A tyrosine set among small alanines marks the binding site on this target, a putative addiction module antidote protein from bacteria. Around it, a largely helical surface mixes nonpolar side chains with charged ones.

Target sequence: MSKNFIDYQEELIECLKDPEEAVAYLNAALMDEDERVFLLALKNVLEAQGGNISKLAKKSQLNRENLYRILSKKGNPKLTSIKSVLNALNLELAVQSNKIKH

Starting minibinder, 85 residues: MSEELKKKIRRILNYNQADLQVIKDDPELYGRVERIQDEMYAELLKIAEEAGEPTPENVKKVMDEIDDLVDVYKKKIKEEMAKAQ

The binder lays its first helix across the site, with its Asn14 against that tyrosine, target Tyr25. All mutations are in the binder, and each variant is compared with the baseline, the best design so far. However plausible they look, the structures and binding effects here are computed, not measured.

## Variant 1: L45F

If the L45F variant were built, would it bind better than the starting design?

Prediction: Probably not; it would fall short. Binder Leu45, on helix 2, has no lasting target contact, and with phenylalanine there the complex cannot be modelled reliably. The contacts do not explain why.

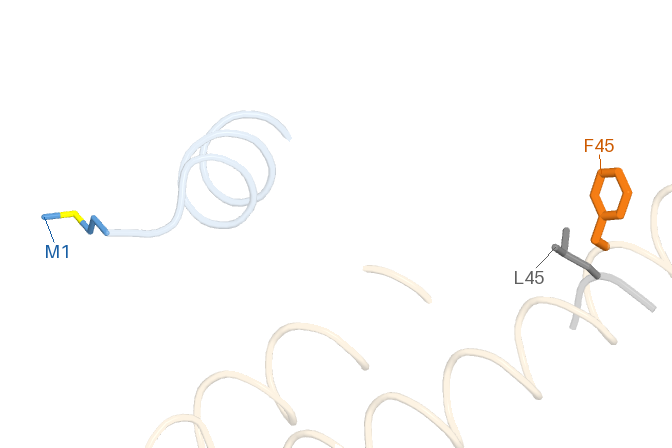
L45F near target Met1, with the old side chain gray, the new one orange and the target residue blue. Only one of the repeated predictions is pictured each time, with dashes for its possible hydrogen bonds; the description keeps to bonds found in a majority of the models.

## Variant 2: D19R+A42K

Does D19R+A42K reduce affinity for the target?

Prediction: No, it raises the expected affinity greatly. Binder Asp19, on helix 1, sits close to another negative charge, target Asp32, whereas arginine forms a salt bridge with it. Elsewhere, binder Arg11 gains a bridge to target Glu20, and binder Tyr15 and Ala18 settle against target Val37 and Tyr25, respectively.

Position 42, on helix 2, stays out of contact. Turning repulsion into attraction is therefore the likely explanation, though neither mutation is tested alone. Both enter the baseline.

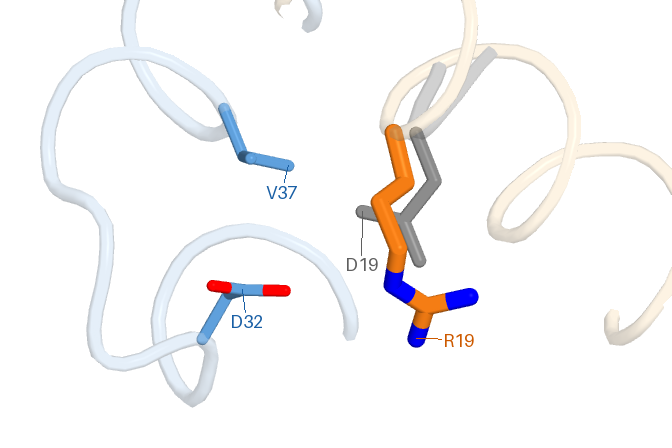
D19R beside target Asp32 and Val37.

## Variant 3: V22W+Y41L

Is V22W+Y41L tolerated without loss of affinity?

Prediction: No, computed affinity drops sharply, and no dependable binding arrangement emerges. Binder Val22, late in helix 1, nestles against target Arg36, Val37 and Leu40, while binder Tyr41, on helix 2, has no steady partner. Tryptophan may be too bulky for the valine's place, but Y41L could also contribute.

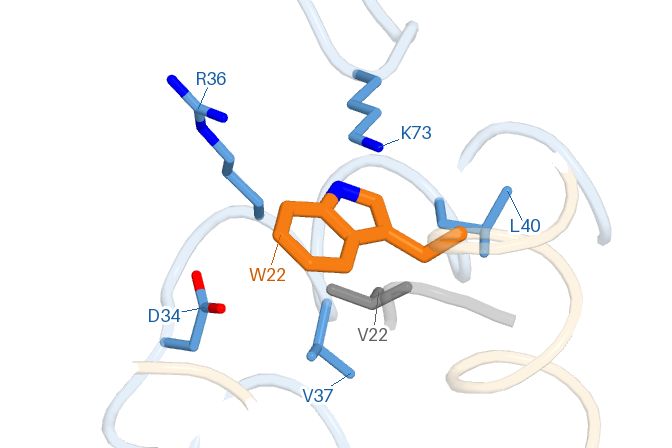
V22W among target Arg36, Val37, Leu40 and Lys73.

## Variant 4: Q21M+Y41Q

Would a binder carrying Q21M+Y41Q beat the baseline?

Prediction: Probably not; they would be about even. On helix 1, methionine keeps Gln21's packing against target Leu40 but gives up its hydrogen bonds to target Gln9 and Asn44. Binder position 41 remains out of contact. A new salt bridge from binder Lys7 to target Glu20 may offset the lost bonds. The baseline stays.

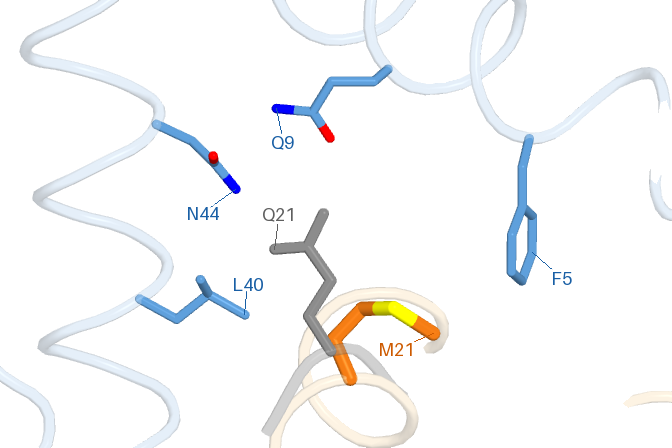
Q21M with target Gln9, Leu40 and Asn44.

## Variant 5: R11M+E34L

Does R11M+E34L weaken binding?

Prediction: Yes, modelled binding is far weaker, and the binder's placement becomes uncertain. Its Arg11, on helix 1, pairs with target Glu20 and Glu21 and rests on target Ala24. Methionine has no charge to offer those glutamates. That seems a likelier cause than replacing binder Glu34, a helix 2 residue without stable target contacts.

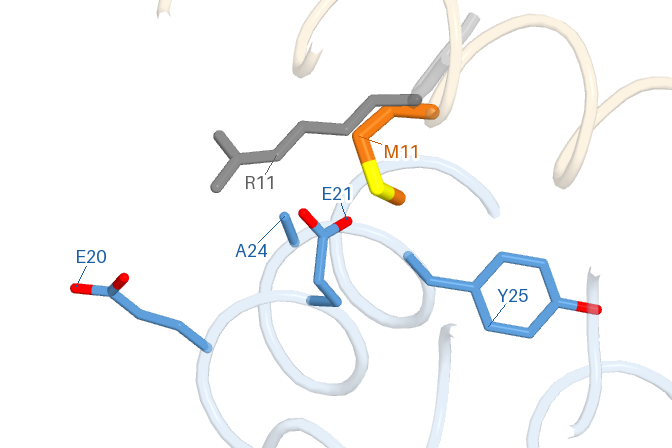
R11M facing target Glu20, Glu21 and Ala24.

## Variant 6: L13K+N14V

Can the binder take L13K+N14V and keep its affinity?

Prediction: No, a large loss is expected, with no convincing model of the complex. Both positions lie on helix 1, where Leu13 has no regular partner but Asn14 fits against target Leu12 and Tyr25. Valine branches close to the backbone and may fit that spot poorly, although the lysine's effect cannot be separated out.

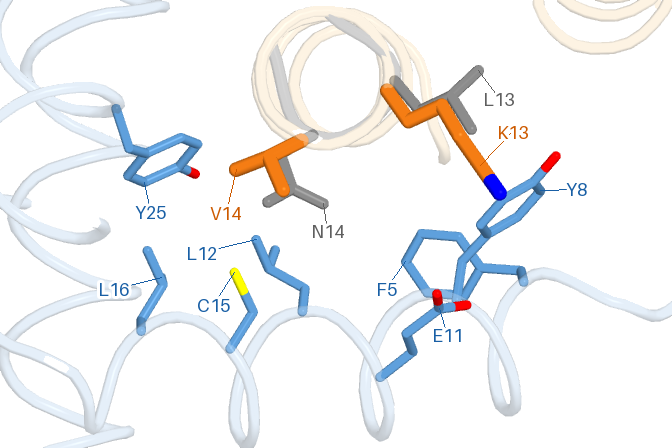
L13K+N14V near target Tyr8, Leu12 and Tyr25.

## Variant 7: K7R

Assuming the K7R variant were made, would it outdo the baseline?

Prediction: Probably not; they should bind about equally. Lysine and arginine both lean on target Glu21 from this spot early in helix 1. Binder Arg11 loses its bridge to target Glu20, suggesting that this particular bridge is dispensable. K7R is not kept.

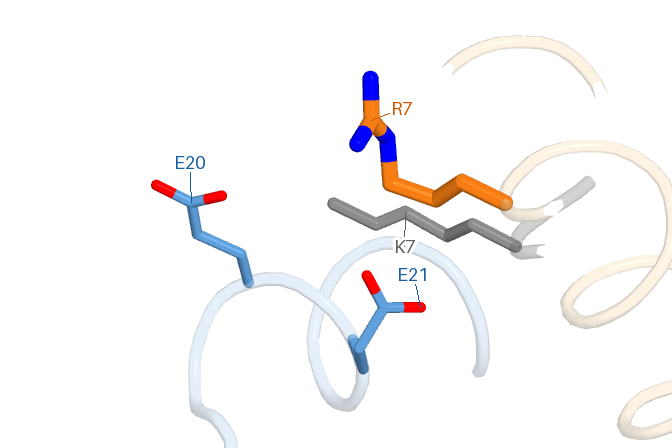
K7R beside target Glu20 and Glu21.

## Variant 8: E34K

Does E34K lower the binder's affinity?

Prediction: No, predicted affinity rises, and E34K joins the baseline. Where glutamate makes no steady contact, lysine just brushes target Ser2 and Lys3.

More changes on helix 1. Binder Leu13 now meets target Tyr8, and binder Gln17 hydrogen-bonds to the backbone of target Phe5 and lies against target Leu12. In exchange, binder Tyr15 leaves target Val37, and binder Gln21 loses its bond to target Gln9. The benefit belongs to this single mutation, but may arise indirectly, through how the binder seats itself.

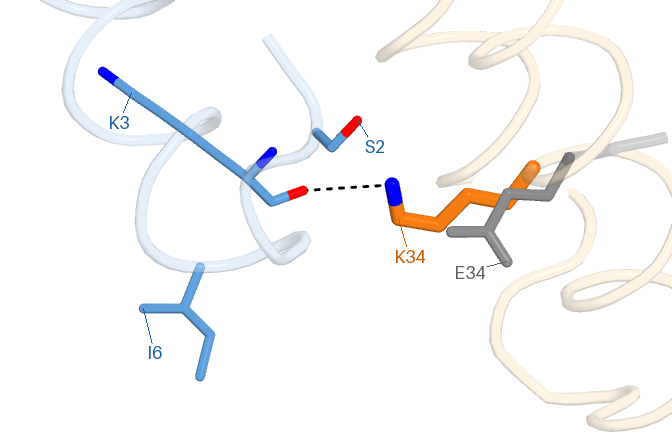
E34K near target Ser2, Lys3 and Ile6.

## Variant 9: Q21E+D38E+M40Q

Is Q21E+D38E+M40Q tolerated at no cost to affinity?

Prediction: Yes, and computed affinity even improves. Binder Glu21 keeps glutamine's packing against target Phe5 and Leu40 and its hydrogen bond to target Asn44, while adding a salt bridge to target Lys43. Binder Tyr15 also regains target Val37.

On helix 2, position 38 only grazes target Met1 and Ser2 before and after, and position 40 stays out of contact. Adding charge without changing shape at position 21 plausibly explains the gain, but is not tested alone. All three mutations carry forward.

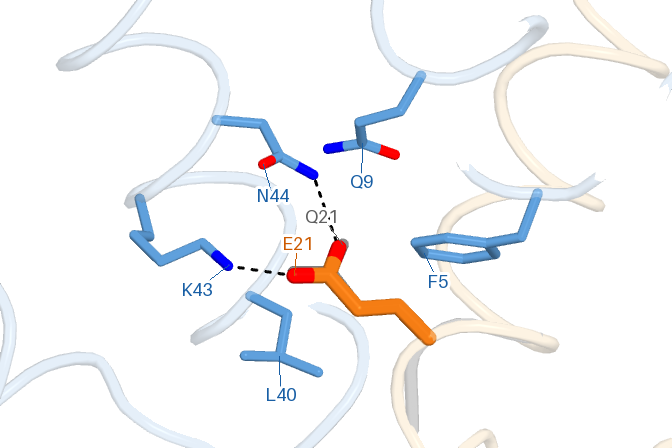
Q21E with target Phe5, Leu40, Lys43 and Asn44.

## Variant 10: R10L+N14I+V22L

Would R10L+N14I+V22L, once built, bind better than the baseline?

Prediction: Probably not; it would fall far short, with no trustworthy docking arrangement. In the baseline's helix 1, Arg10 and Asn14 hydrogen-bond to target Tyr8, and Arg10 also pairs with target Glu11. Nonpolar side chains cannot supply these bonds, and leucine may crowd the space binder Val22 occupies. Any of the three could be responsible.

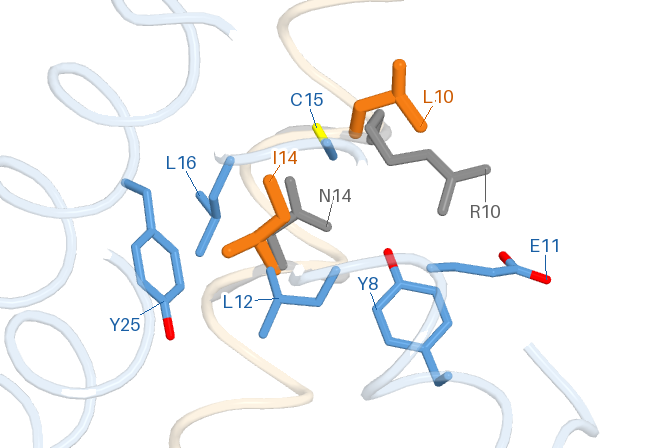
R10L+N14I, laid onto the baseline's pose, near target Tyr8, Glu11, Leu12 and Tyr25.

## Variant 11: R11M+Y15R+L20F

Does R11M+Y15R+L20F reduce affinity?

Prediction: Yes, modelled affinity falls steeply. Binder Met11 touches target Ala24 and Tyr25 but forfeits arginine's bridges to target Glu20 and Glu21. One helical turn along, binder Tyr15 covers target Ala28, Ala29, Asp32 and Val37 and hydrogen-bonds to that aspartate; arginine retains only the Ala29 contact. Binder position 20 meets target Phe5 with either side chain.

New contacts elsewhere, including a bridge from binder Arg10 to target Glu21, apparently cannot make up for the lost charge pairing and ring packing.

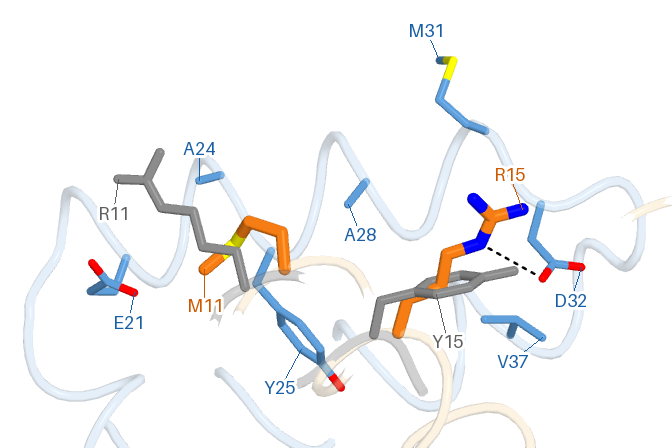
R11M+Y15R facing target Glu21, Ala24, Ala28 and Asp32.

## Variant 12: R19L+V22M+D25I

Does affinity survive R19L+V22M+D25I intact?

Prediction: No, much of it is expected to go. Binder Arg19 bridges to target Asp32 and Asp34, whereas leucine merely skims target Val37. In the loop after helix 1, isoleucine removes binder Asp25's bridge to target Lys73. Binder Met22 keeps valine's packing and reaches target Asp34, but loses a backbone hydrogen bond to that same lysine. Nonpolar bulk seems a poor substitute in this charged region.

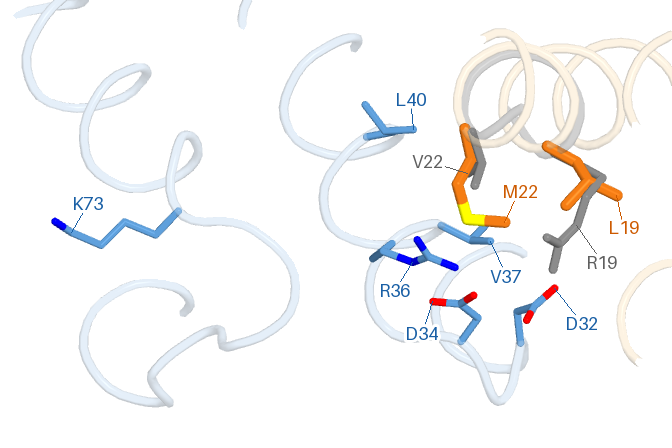
R19L+V22M among target Asp32, Asp34, Val37 and Lys73.

## Variant 13: R10S+L13F+E21D

If built, would R10S+L13F+E21D surpass the baseline?

Prediction: Probably not; weaker binding is expected. Binder Ser10 loses arginine's hold on target Tyr8 and Glu11. Binder Asp21 keeps target Leu40 but no longer engages target Phe5, Lys43 or Asn44, suggesting that charge needs enough reach to be useful. Binder Phe13 rests more fully on target Tyr8 than leucine does, yet binder Gln17 lets go of target Phe5 and Gln9. No single mutation can be blamed.

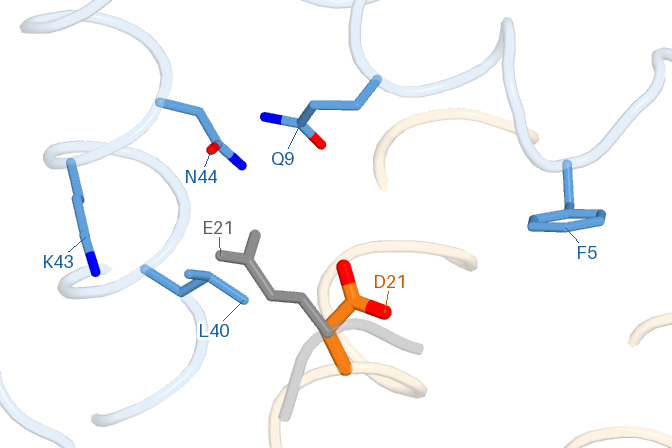
E21D near target Phe5, Leu40, Lys43 and Asn44.

## Variant 14: R10M

Does R10M loosen the binder's grip on the target?

Prediction: Yes, computed binding is much weaker. Methionine lies against target Glu11, Leu12 and Cys15, but lacks arginine's hydrogen bond to target Tyr8 and salt bridge to target Glu11. The losses spread along helix 1: binder Arg11, Asn14 and Gln17 lose polar links to target Glu20, Tyr8 and Phe5, respectively. This lone mutation suggests that Arg10 steadies a wider network that packing cannot replace.

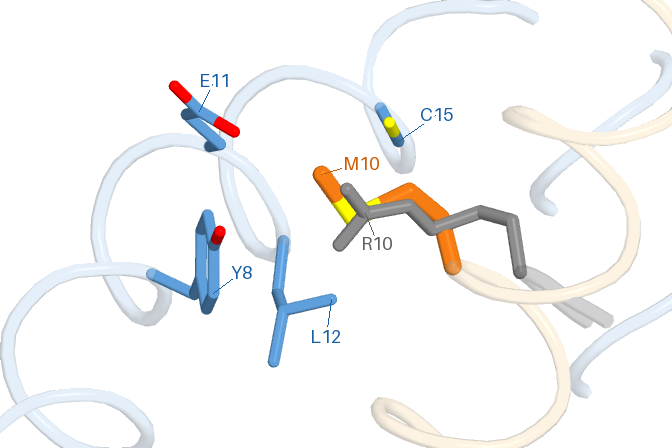
R10M with target Tyr8, Glu11, Leu12 and Cys15.

## Variant 15: K7R+L13F+E21L

Is K7R+L13F+E21L accepted without weakening binding?

Prediction: No, predicted affinity is lost. Binder Leu21 scarcely reaches target Leu40 and drops glutamate's contacts with target Phe5, Lys43 and Asn44. Binder Phe13 again meets target Tyr8 while binder Gln17 parts from target Phe5. Position 7 stays at the fringe, and K7R alone was neutral earlier, so suspicion falls on the other two mutations.

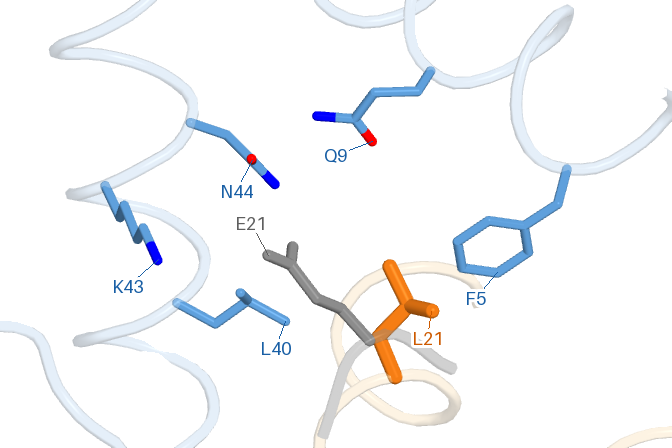
E21L beside target Phe5, Leu40, Lys43 and Asn44.

## Variant 16: R11W+R19D+M81Y

Would a binder made with R11W+R19D+M81Y beat the baseline?

Prediction: Probably not; it would trail far behind, and its position on the target is unresolved. Binder Arg11 and Arg19 each serve an acidic patch, and aspartate would return a negative charge to the vicinity of target Asp32 and Asp34. These changes probably matter more than replacing binder Met81, on helix 3, which only brushes target Asp34 and Arg36.

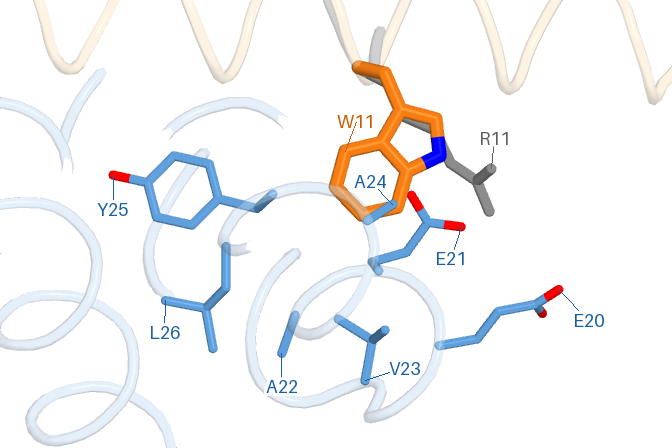
R11W, laid onto the baseline's pose, near target Glu20, Glu21, Ala24 and Tyr25.

## Variant 17: R11K+L13F

Does R11K+L13F cut affinity for the target?

Prediction: Yes, the modelled reduction is large. Binder Lys11 keeps the positive charge and the contact with target Ala24, yet bridges to neither target Glu20 nor Glu21. Arginine's longer reach and broad, forked tip may be needed. However, binder Phe13's packing against target Tyr8 again coincides with binder Gln17 losing target Phe5, and here Gln9 too, so L13F may share the blame.

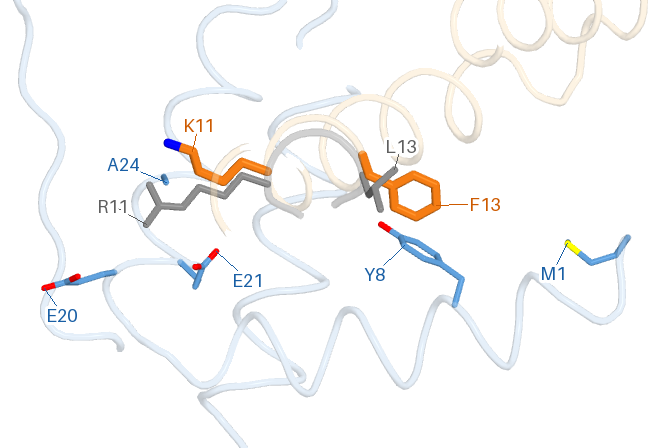
R11K+L13F with target Tyr8, Glu20, Glu21 and Ala24.

## Variant 18: R11H+Q17V+V22Q

Is R11H+Q17V+V22Q tolerated with affinity preserved?

Prediction: No, a severe loss is computed, and no reliable complex results. Histidine is shorter than binder Arg11 and mostly uncharged. Valine cannot reproduce binder Gln17's hydrogen bonds to target Gln9 and the Phe5 backbone. Glutamine puts a polar group where binder Val22 meets target Val37 and Leu40. Each is a plausible cost, and their shares are unknown.

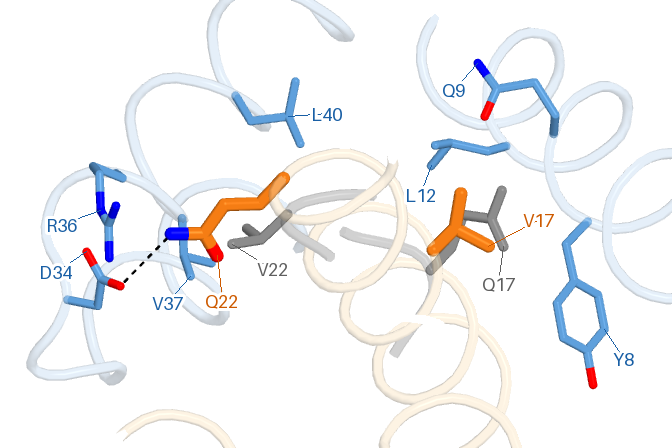
Q17V+V22Q near target Gln9, Leu12, Val37 and Leu40.

## What the target wants

The best design is variant 9, which carries D19R+Q21E+E34K+D38E+M40Q+A42K. Its interface is modelled with confidence, and it is predicted to bind far better than the starting design.

Its sequence: MSEELKKKIRRILNYNQARLEVIKDDPELYGRVKRIQEEQYKELLKIAEEAGEPTPENVKKVMDEIDDLVDVYKKKIKEEMAKAQ

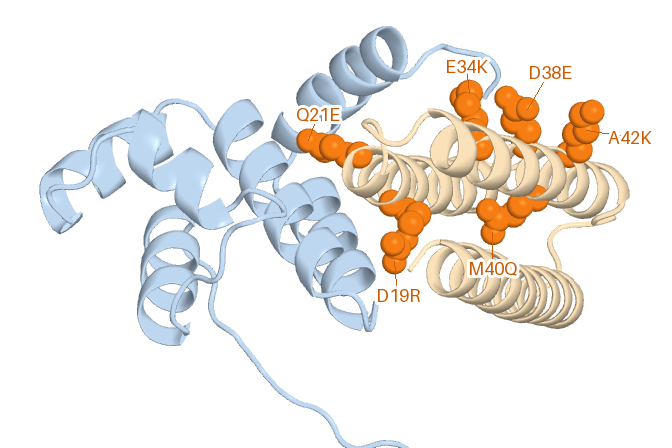
The whole final complex, with the target pale blue, the binder pale orange and side chains that differ from the start as orange spheres.

The predictions favor a first helix whose charges complement the target's. They call for arginine at binder position 10 for target Tyr8 and Glu11, at 11 for target Glu20 and Glu21, and at 19 for target Asp32 and Asp34. Acidic residues face the target's lysines: binder Glu21 reaches target Lys43, and binder Asp25 pairs with target Lys73.

Between these charges, the favored design keeps polar Asn14 and Gln17 for hydrogen bonds, aromatic Tyr15 across the target's alanines, and compact Val22 against target Val37 and Leu40. On helix 2, lysine is preferred to glutamate at position 34, and in the final model it hydrogen-bonds to the backbone of target Lys3.

The predictions argue against an acid at binder position 19, larger residues at 22, phenylalanine at 13, and above all trading the interface's main salt bridges for nonpolar contact. Of these preferences, only those at positions 10 and 34 rest on single mutations; the rest are inferred from combined changes and modelled contacts.